Student: The target is the PTS lactose/cellobiose transporter subunit IIA from Dielma fastidiosa: MNNSEMEALIMQLIMNSGNAKSLAMEAIKFARSNQLGEAEAKISEASDAINLAHNIQTQLLTLEASGQDFKFSLLLTHSQDHMMNSITTIDLAKEFVYLWKSLKGETN

The starting design is a 90-residue minibinder: SLDEDRIAAYKQEIYNGELLIEMGVDDPEARELIAEMEELIAEYEELIENGEDTDDVVEELDIRFIALSRVNERIFPEALREVFNDAMNQ

The predicted pose of the binder on its target:
Amino acid sequence: MNNSEMEALIMQLIMNSGNAKSLAMEAIKFARSNQLGEAEAKISEASDAINLAHNIQTQLLTLEASGQDFKFSLLLTHSQDHMMNSITTIDLAKEFVYLWKSLKGETN
Amino acid sequence: SLDEDRIAAYKQEIYNGELLIEMGVDDPEARELIAEMEELIAEYEELIENGEDTDDVVEELDIRFIALSRVNERIFPEALREVFNDAMNQ
Repeated sequence: MNNSEMEALIMQLIMNSGNAKSLAMEAIKFARSNQLGEAEAKISEASDAINLAHNIQTQLLTLEASGQDFKFSLLLTHSQDHMMNSITTIDLAKEFVYLWKSLKGETN
Repeated sequence: SLDEDRIAAYKQEIYNGELLIEMGVDDPEARELIAEMEELIAEYEELIENGEDTDDVVEELDIRFIALSRVNERIFPEALREVFNDAMNQ
């Protein structure tokens, strides 16, 4: 049960981080289609989703600090990498939408 | 449940791979992993429904899930470049 509960949190962290990344990639797609309002909305949604992932990461850290016996695993390691990559993807998507606006010259 | 959380995570990574293909990077390794994972997810769901042991299929899925994540990360800069090149050629 405790190992199953920890793995569930790991998978939830991965899923919510992946959702944030998907939303960021959708923002790039909308910008590519000149739907800048939709692109900005997706960026905002991505930021909200990463906050949910961050909350789950905090739960994992709290369990570790409480003396929970954490076993090292590739899945746990992957969950941290996945979250960091998603944050970077969001940041790059924001810059890409901004660059697209500049290239169009419409939204300075 | 853990089963639901696993399936959600696997499907999310597949969706990320499909988005990258839509952005213009059609990678054969990504397509192969996606196809294999879709088959394994169907098997996983069937084993769950039948109350059968899922350990082997979860192991196969976890291996491919991590591999697909790495392939998707390799592809993402290329996909972004494709979008940028389209903008510069407009």

How does it sit?

Tutor: All structures and binding outcomes here are computed, not measured. The binder's first and third helices lie against the target's helices. The first follows the target from Glu7 to Lys29, with a salt bridge at each end. The third runs from target Leu75 and His78 to Phe96 and Trp100.

Student: In the third helix, Phe76 rests against target Met25, Ile28 and Thr89. What does phenylalanine 76 to tyrosine do to the interaction?

Tutor: Nothing notable; the predicted interaction holds. Tyrosine only grazes target Lys21 and Thr89, so the original ring's packing may be dispensable. Only improvements are carried forward, so the start remains the best design so far.

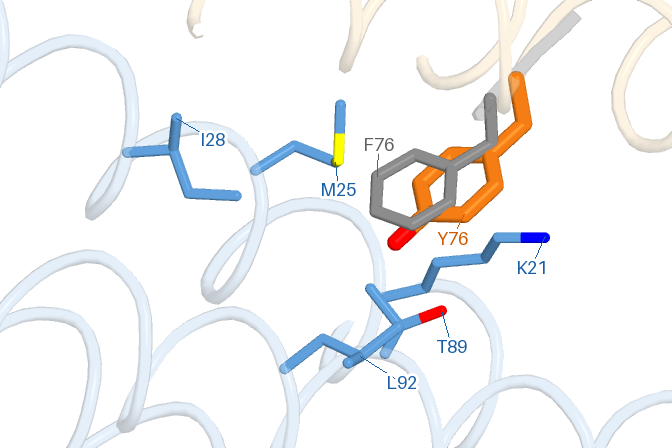
Phenylalanine 76 to tyrosine, with the old side chain gray, the new one orange, and target Lys21, Met25, Ile28 and Thr89 blue. Dashes in these pictures mark polar contacts in a single prediction; the discussion ignores those that don't recur across predictions.

Student: In the first helix, Tyr15 touches target Ser22 and hydrogen-bonds to Glu26. Is binding worse or better with tyrosine 15 to lysine?

Tutor: Most likely neither, by the prediction. Lysine still touches target Ser22 and forms a salt bridge with Glu26, apparently an even trade.

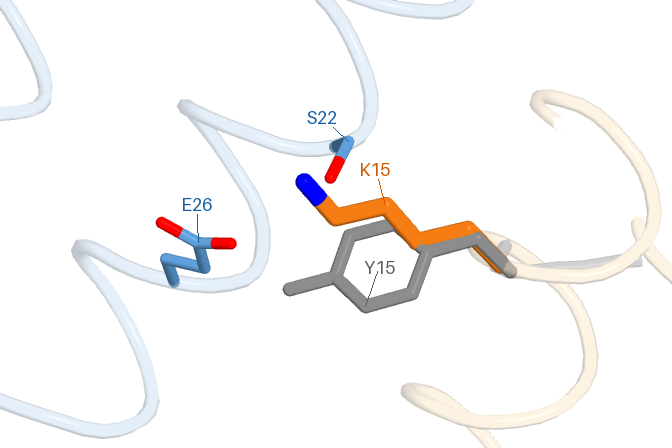
Tyrosine 15 to lysine, beside target Ser22 and Glu26.

Student: Binder Glu13 brushes target His82, and Glu22 pairs with target Lys29. Will glutamate 13 to serine plus glutamate 22 to glutamine engage the target more strongly?

Tutor: No, less strongly, as modelled. Ser13 has no lasting contact, and Gln22 reduces the salt bridge to a hydrogen bond. Lost charge attraction may matter, but neither swap is isolated.

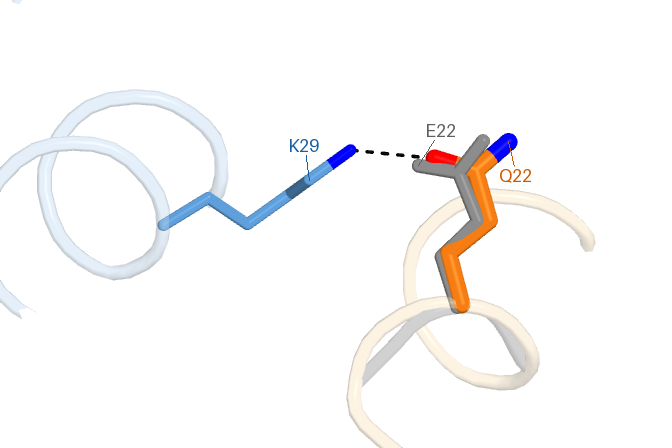
Glutamate 22 to glutamine, beside target Lys29.

Student: Near the binder's end, Phe84 lies against target Phe96 and Leu99. After phenylalanine 84 to valine, how well does it bind?

Tutor: It is expected to bind about as well as before. Valine scarcely reaches target Phe96, suggesting that a large ring is optional here.

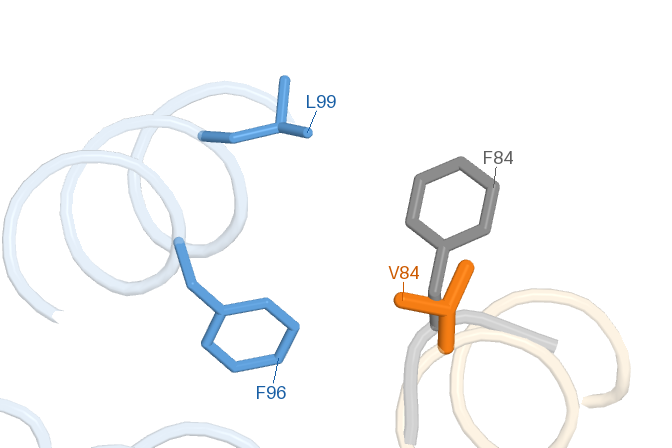
Phenylalanine 84 to valine, with target Phe96 and Leu99.

Student: Binder Asp5 hydrogen-bonds to target Gln12, while Val83 nestles among target Ile28, Arg32 and Phe96. What do aspartate 5 to proline and valine 83 to phenylalanine do together?

Tutor: They loosen the predicted interaction. Pro5 touches target Met11 instead, and Phe83 keeps valine's partners. Proline may disturb the first helix, or the ring may crowd its site.

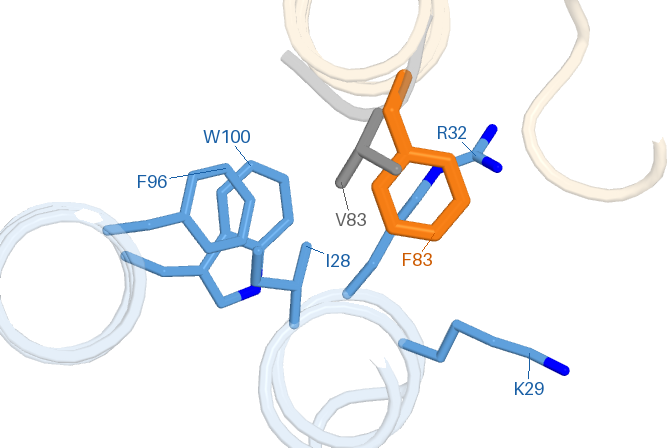
Valine 83 to phenylalanine, among target Ile28, Arg32 and Phe96.

Student: Binder Glu22 bridges to target Lys29, and Ala87 touches target Trp100. Is binding worse or better with glutamate 22 to isoleucine and alanine 87 to glycine?

Tutor: Most likely neither, as computed. Ile22 loses the bridge and skims target Arg32, while the Gly87 backbone hydrogen-bonds to target Lys104. Either the bridge is dispensable or other changes offset its loss.

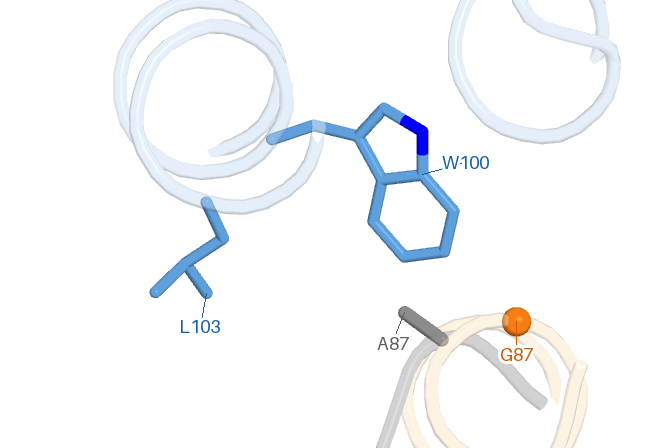
Alanine 87 to glycine, near target Trp100 and Leu103.

Student: Binder Glu73 leans on target Asn85, and Val83 on target Ile28, Arg32 and Phe96. Will glutamate 73 to threonine with valine 83 to alanine bind more strongly?

Tutor: No, about as strongly, in the prediction. Thr73 hydrogen-bonds to target Asn85, while Ala83 loses target Ile28 but keeps the other partners. Gain and loss might cancel.

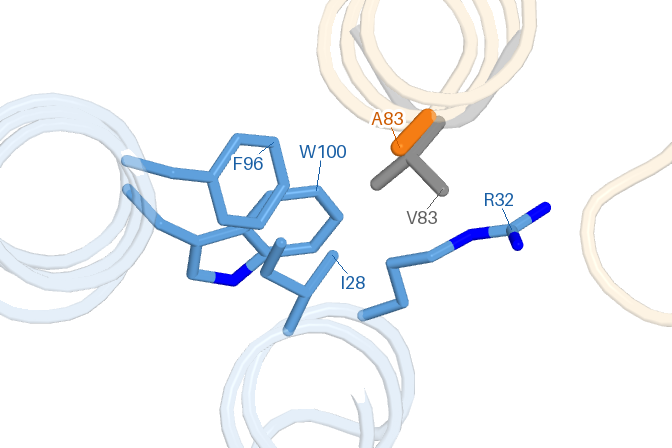
Valine 83 to alanine, among target Ile28, Arg32 and Phe96.

Student: Early in the first helix, Asp5 has its hydrogen bond to target Gln12. After aspartate 5 to phenylalanine, how well does the variant bind?

Tutor: Probably about as well as before, as modelled. The ring lies against target Ala8, Gln12 and Met15. That packing may be offset by losing the hydrogen bond and some contacts of binder Phe65 and Phe84.

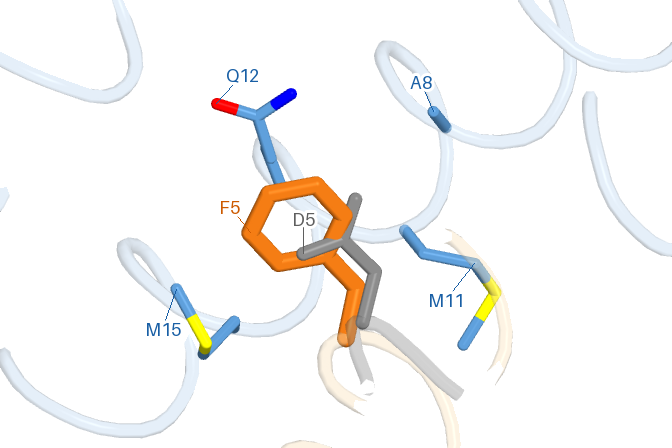
Aspartate 5 to phenylalanine, with target Ala8, Met11, Gln12 and Met15.

Student: What does phenylalanine 84 to isoleucine do, where the ring meets target Phe96 and Leu99?

Tutor: Nothing notable; the computed interaction holds. Like valine, isoleucine only brushes target Phe96, again suggesting that this packing contributes little.

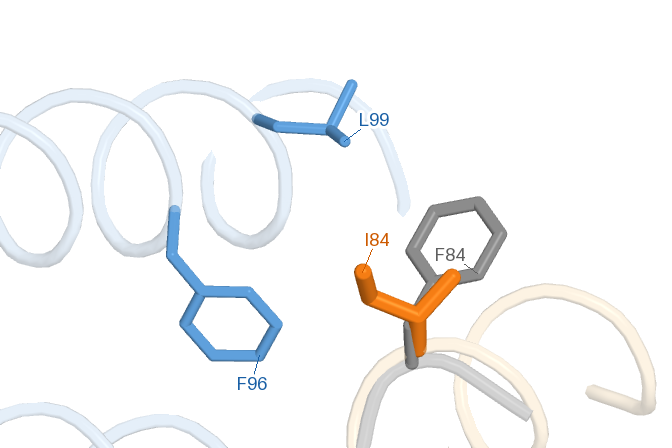
Phenylalanine 84 to isoleucine, with target Phe96 and Leu99.

Student: In the third helix, Phe65 sits against target Ile14, Leu75 and His78. Is binding worse or better with phenylalanine 65 to tryptophan?

Tutor: Worse, the prediction says. Tryptophan keeps those partners and adds target Met11, but contacts shift along the binder's first helix. The larger ring may disturb how the binder sits.

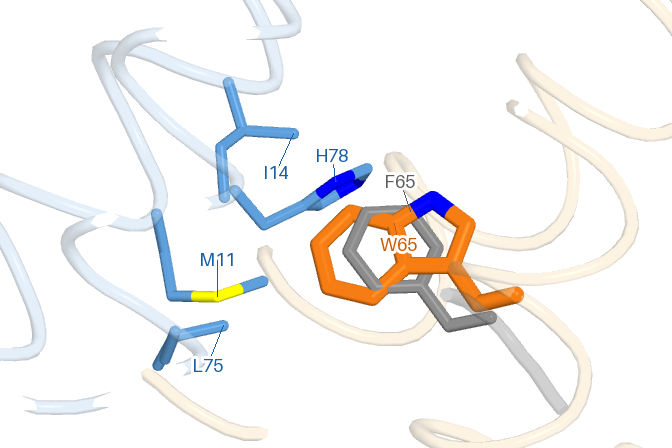
Phenylalanine 65 to tryptophan, among target Met11, Ile14, Leu75 and His78.

Student: Late in the first helix, Met23 touches target Met25. Will methionine 23 to aspartate let the binder engage more strongly?

Tutor: No, predicted binding is about as strong. Aspartate gives up that packing and just reaches target Lys29 and Arg32, whose positive charges may compensate.

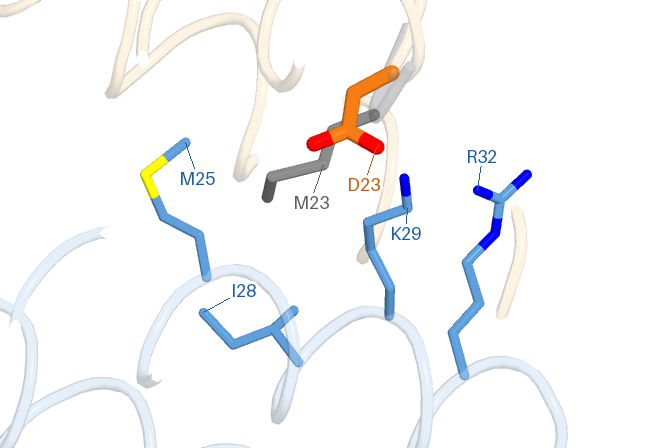
Methionine 23 to aspartate, near target Met25, Ile28, Lys29 and Arg32.

Student: Back at binder Asp5, hydrogen-bonded to target Gln12, how well does aspartate 5 to methionine bind?

Tutor: Better than before, as predicted, making this the best design so far. Met5 settles against target Ala8 and Met15, and binder Leu2 shifts from target Ala8 to Met11. Since phenylalanine brings no gain, a flexible nonpolar chain may fit this patch better than a rigid ring.

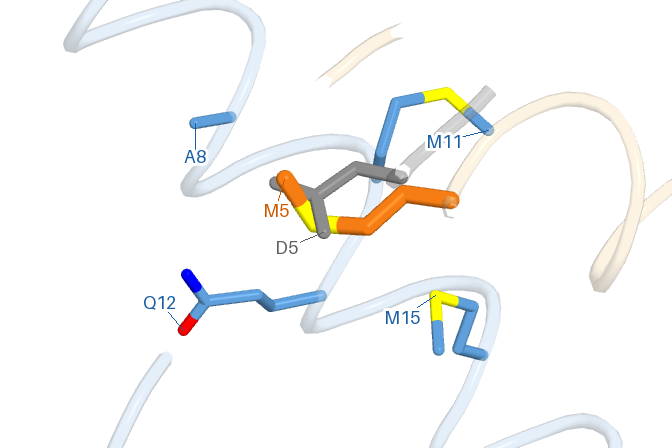
Aspartate 5 to methionine, with target Ala8, Met11, Gln12 and Met15.

Student: With Met5 kept, binder Asn16 hydrogen-bonds to target Ser22 and touches Met25. What does asparagine 16 to glutamine do?

Tutor: It tightens the modelled interaction and is carried forward. Glutamine keeps both partners, rests against target Lys21 and hydrogen-bonds to the backbone of target Gly18. Its extra carbon probably lets the amide reach backbone that glycine leaves exposed.

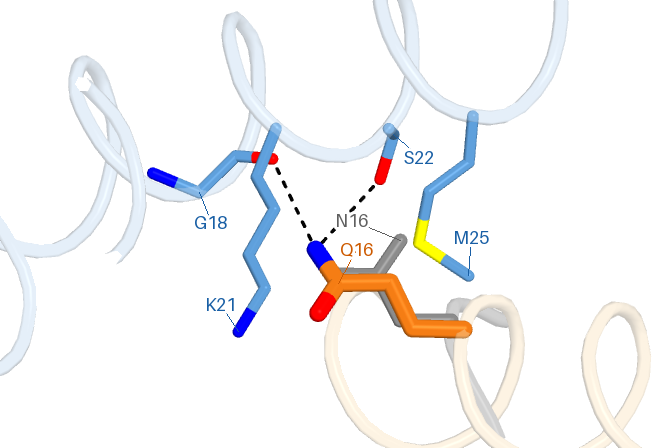
Asparagine 16 to glutamine, with target Gly18, Lys21, Ser22 and Met25.

Student: Binder Phe76 now touches target Ile28 and Thr89, and Asp86 pairs with target Arg32. Is binding worse or better with phenylalanine 76 to methionine plus aspartate 86 to glutamate?

Tutor: Better, by the prediction, so both join the best design so far. Met76 lies against target Met25, and Glu86 keeps the salt bridge. Binder Met23, Leu80 and Val83 gain contact with target Met25, Phe96 and Trp100 respectively. The region may settle more snugly, though neither swap can take sole credit.

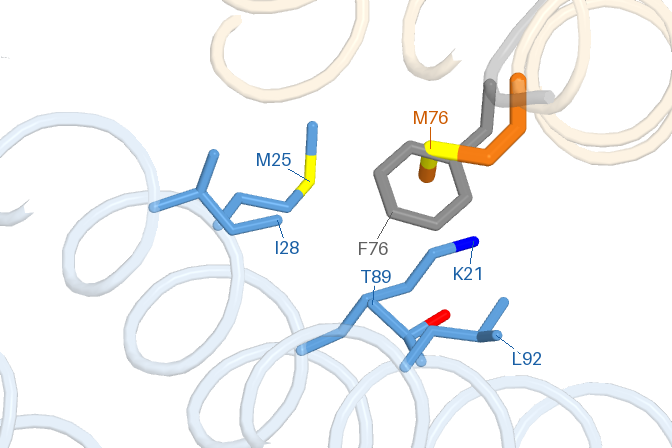
Phenylalanine 76 to methionine, near target Met25, Ile28 and Thr89.

Student: In the first helix, Ala9 hardly reaches target Met11 and Ile14. Will alanine 9 to histidine engage the target more strongly?

Tutor: No, less strongly, as computed. Histidine presses on target Met11, Ile14 and Met15, while binder Leu2 loses target Met11. A bulky polar ring probably suits this nonpolar patch poorly.

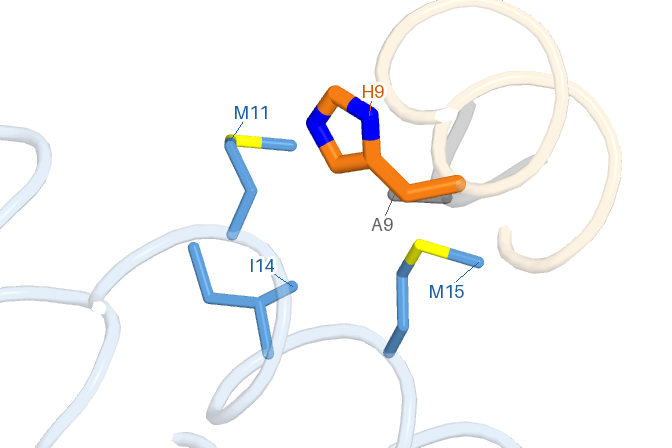
Alanine 9 to histidine, with target Met11, Ile14 and Met15.

Student: Binder Arg6 forms a salt bridge with target Glu7 and lies along Met11. After arginine 6 to methionine, how well does the variant bind?

Tutor: It is expected to bind less well. Methionine still touches target Met11 but cannot pair with Glu7, the likely cost.

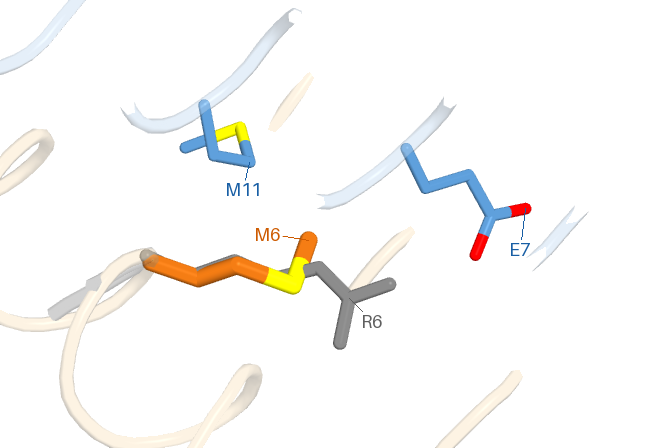
Arginine 6 to methionine, beside target Glu7 and Met11.

Student: Binder Val83 now fits among target Ile28, Arg32, Phe96 and Trp100. What does valine 83 to leucine do?

Tutor: It loosens the predicted interaction. Leucine loses target Ile28 and Trp100, and binder Glu73 loses a salt bridge with target Lys21. The longer chain may push the helix away, which fits the variant containing phenylalanine here faring worse and the one containing alanine holding level.

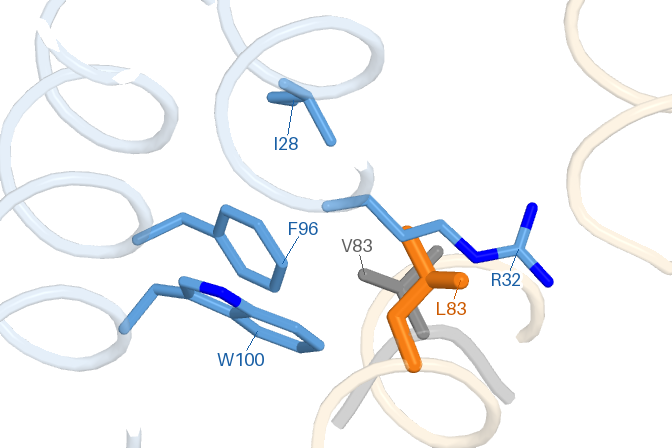
Valine 83 to leucine, among target Ile28, Arg32, Phe96 and Trp100.

Student: Which design is best overall?

Tutor: The one combining aspartate 5 to methionine, asparagine 16 to glutamine, phenylalanine 76 to methionine and aspartate 86 to glutamate. It is predicted to be far better than the start, with a confidently modelled interface.

Its sequence is: SLDEMRIAAYKQEIYQGELLIEMGVDDPEARELIAEMEELIAEYEELIENGEDTDDVVEELDIRFIALSRVNERIMPEALREVFNEAMNQ

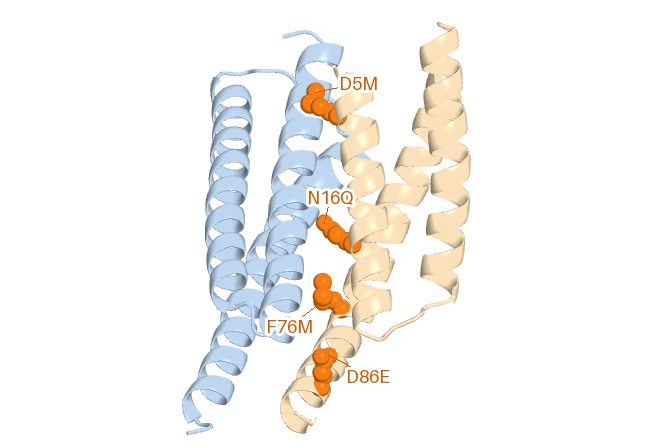
The final complex, with the target pale blue, the binder pale orange and side chains that differ from the start as orange spheres.

Student: What does this target want from a binder?

Tutor: On the first helix, the predictions favor flexible, nonpolar Met5 against target Ala8 and Met15, positive Arg6 opposite target Glu7, a small residue at position 9, and Gln16 reaching target Gly18 and Ser22.

On the third helix, they favor Phe65 against target Ile14, Leu75 and His78, and compact Val83 beside target Phe96 and Trp100. They also favor Met76 and Glu86 as a pair: the former joins binder Leu19, Leu20 and Met23 around target Met25, and the latter bridges to target Arg32.

Binder positions 15, 23 and 84 tolerate the swaps tried. The predictions argue against removing the charge at position 6 or adding bulk at 9, 65 or 83, even where a larger side chain touches more of the target.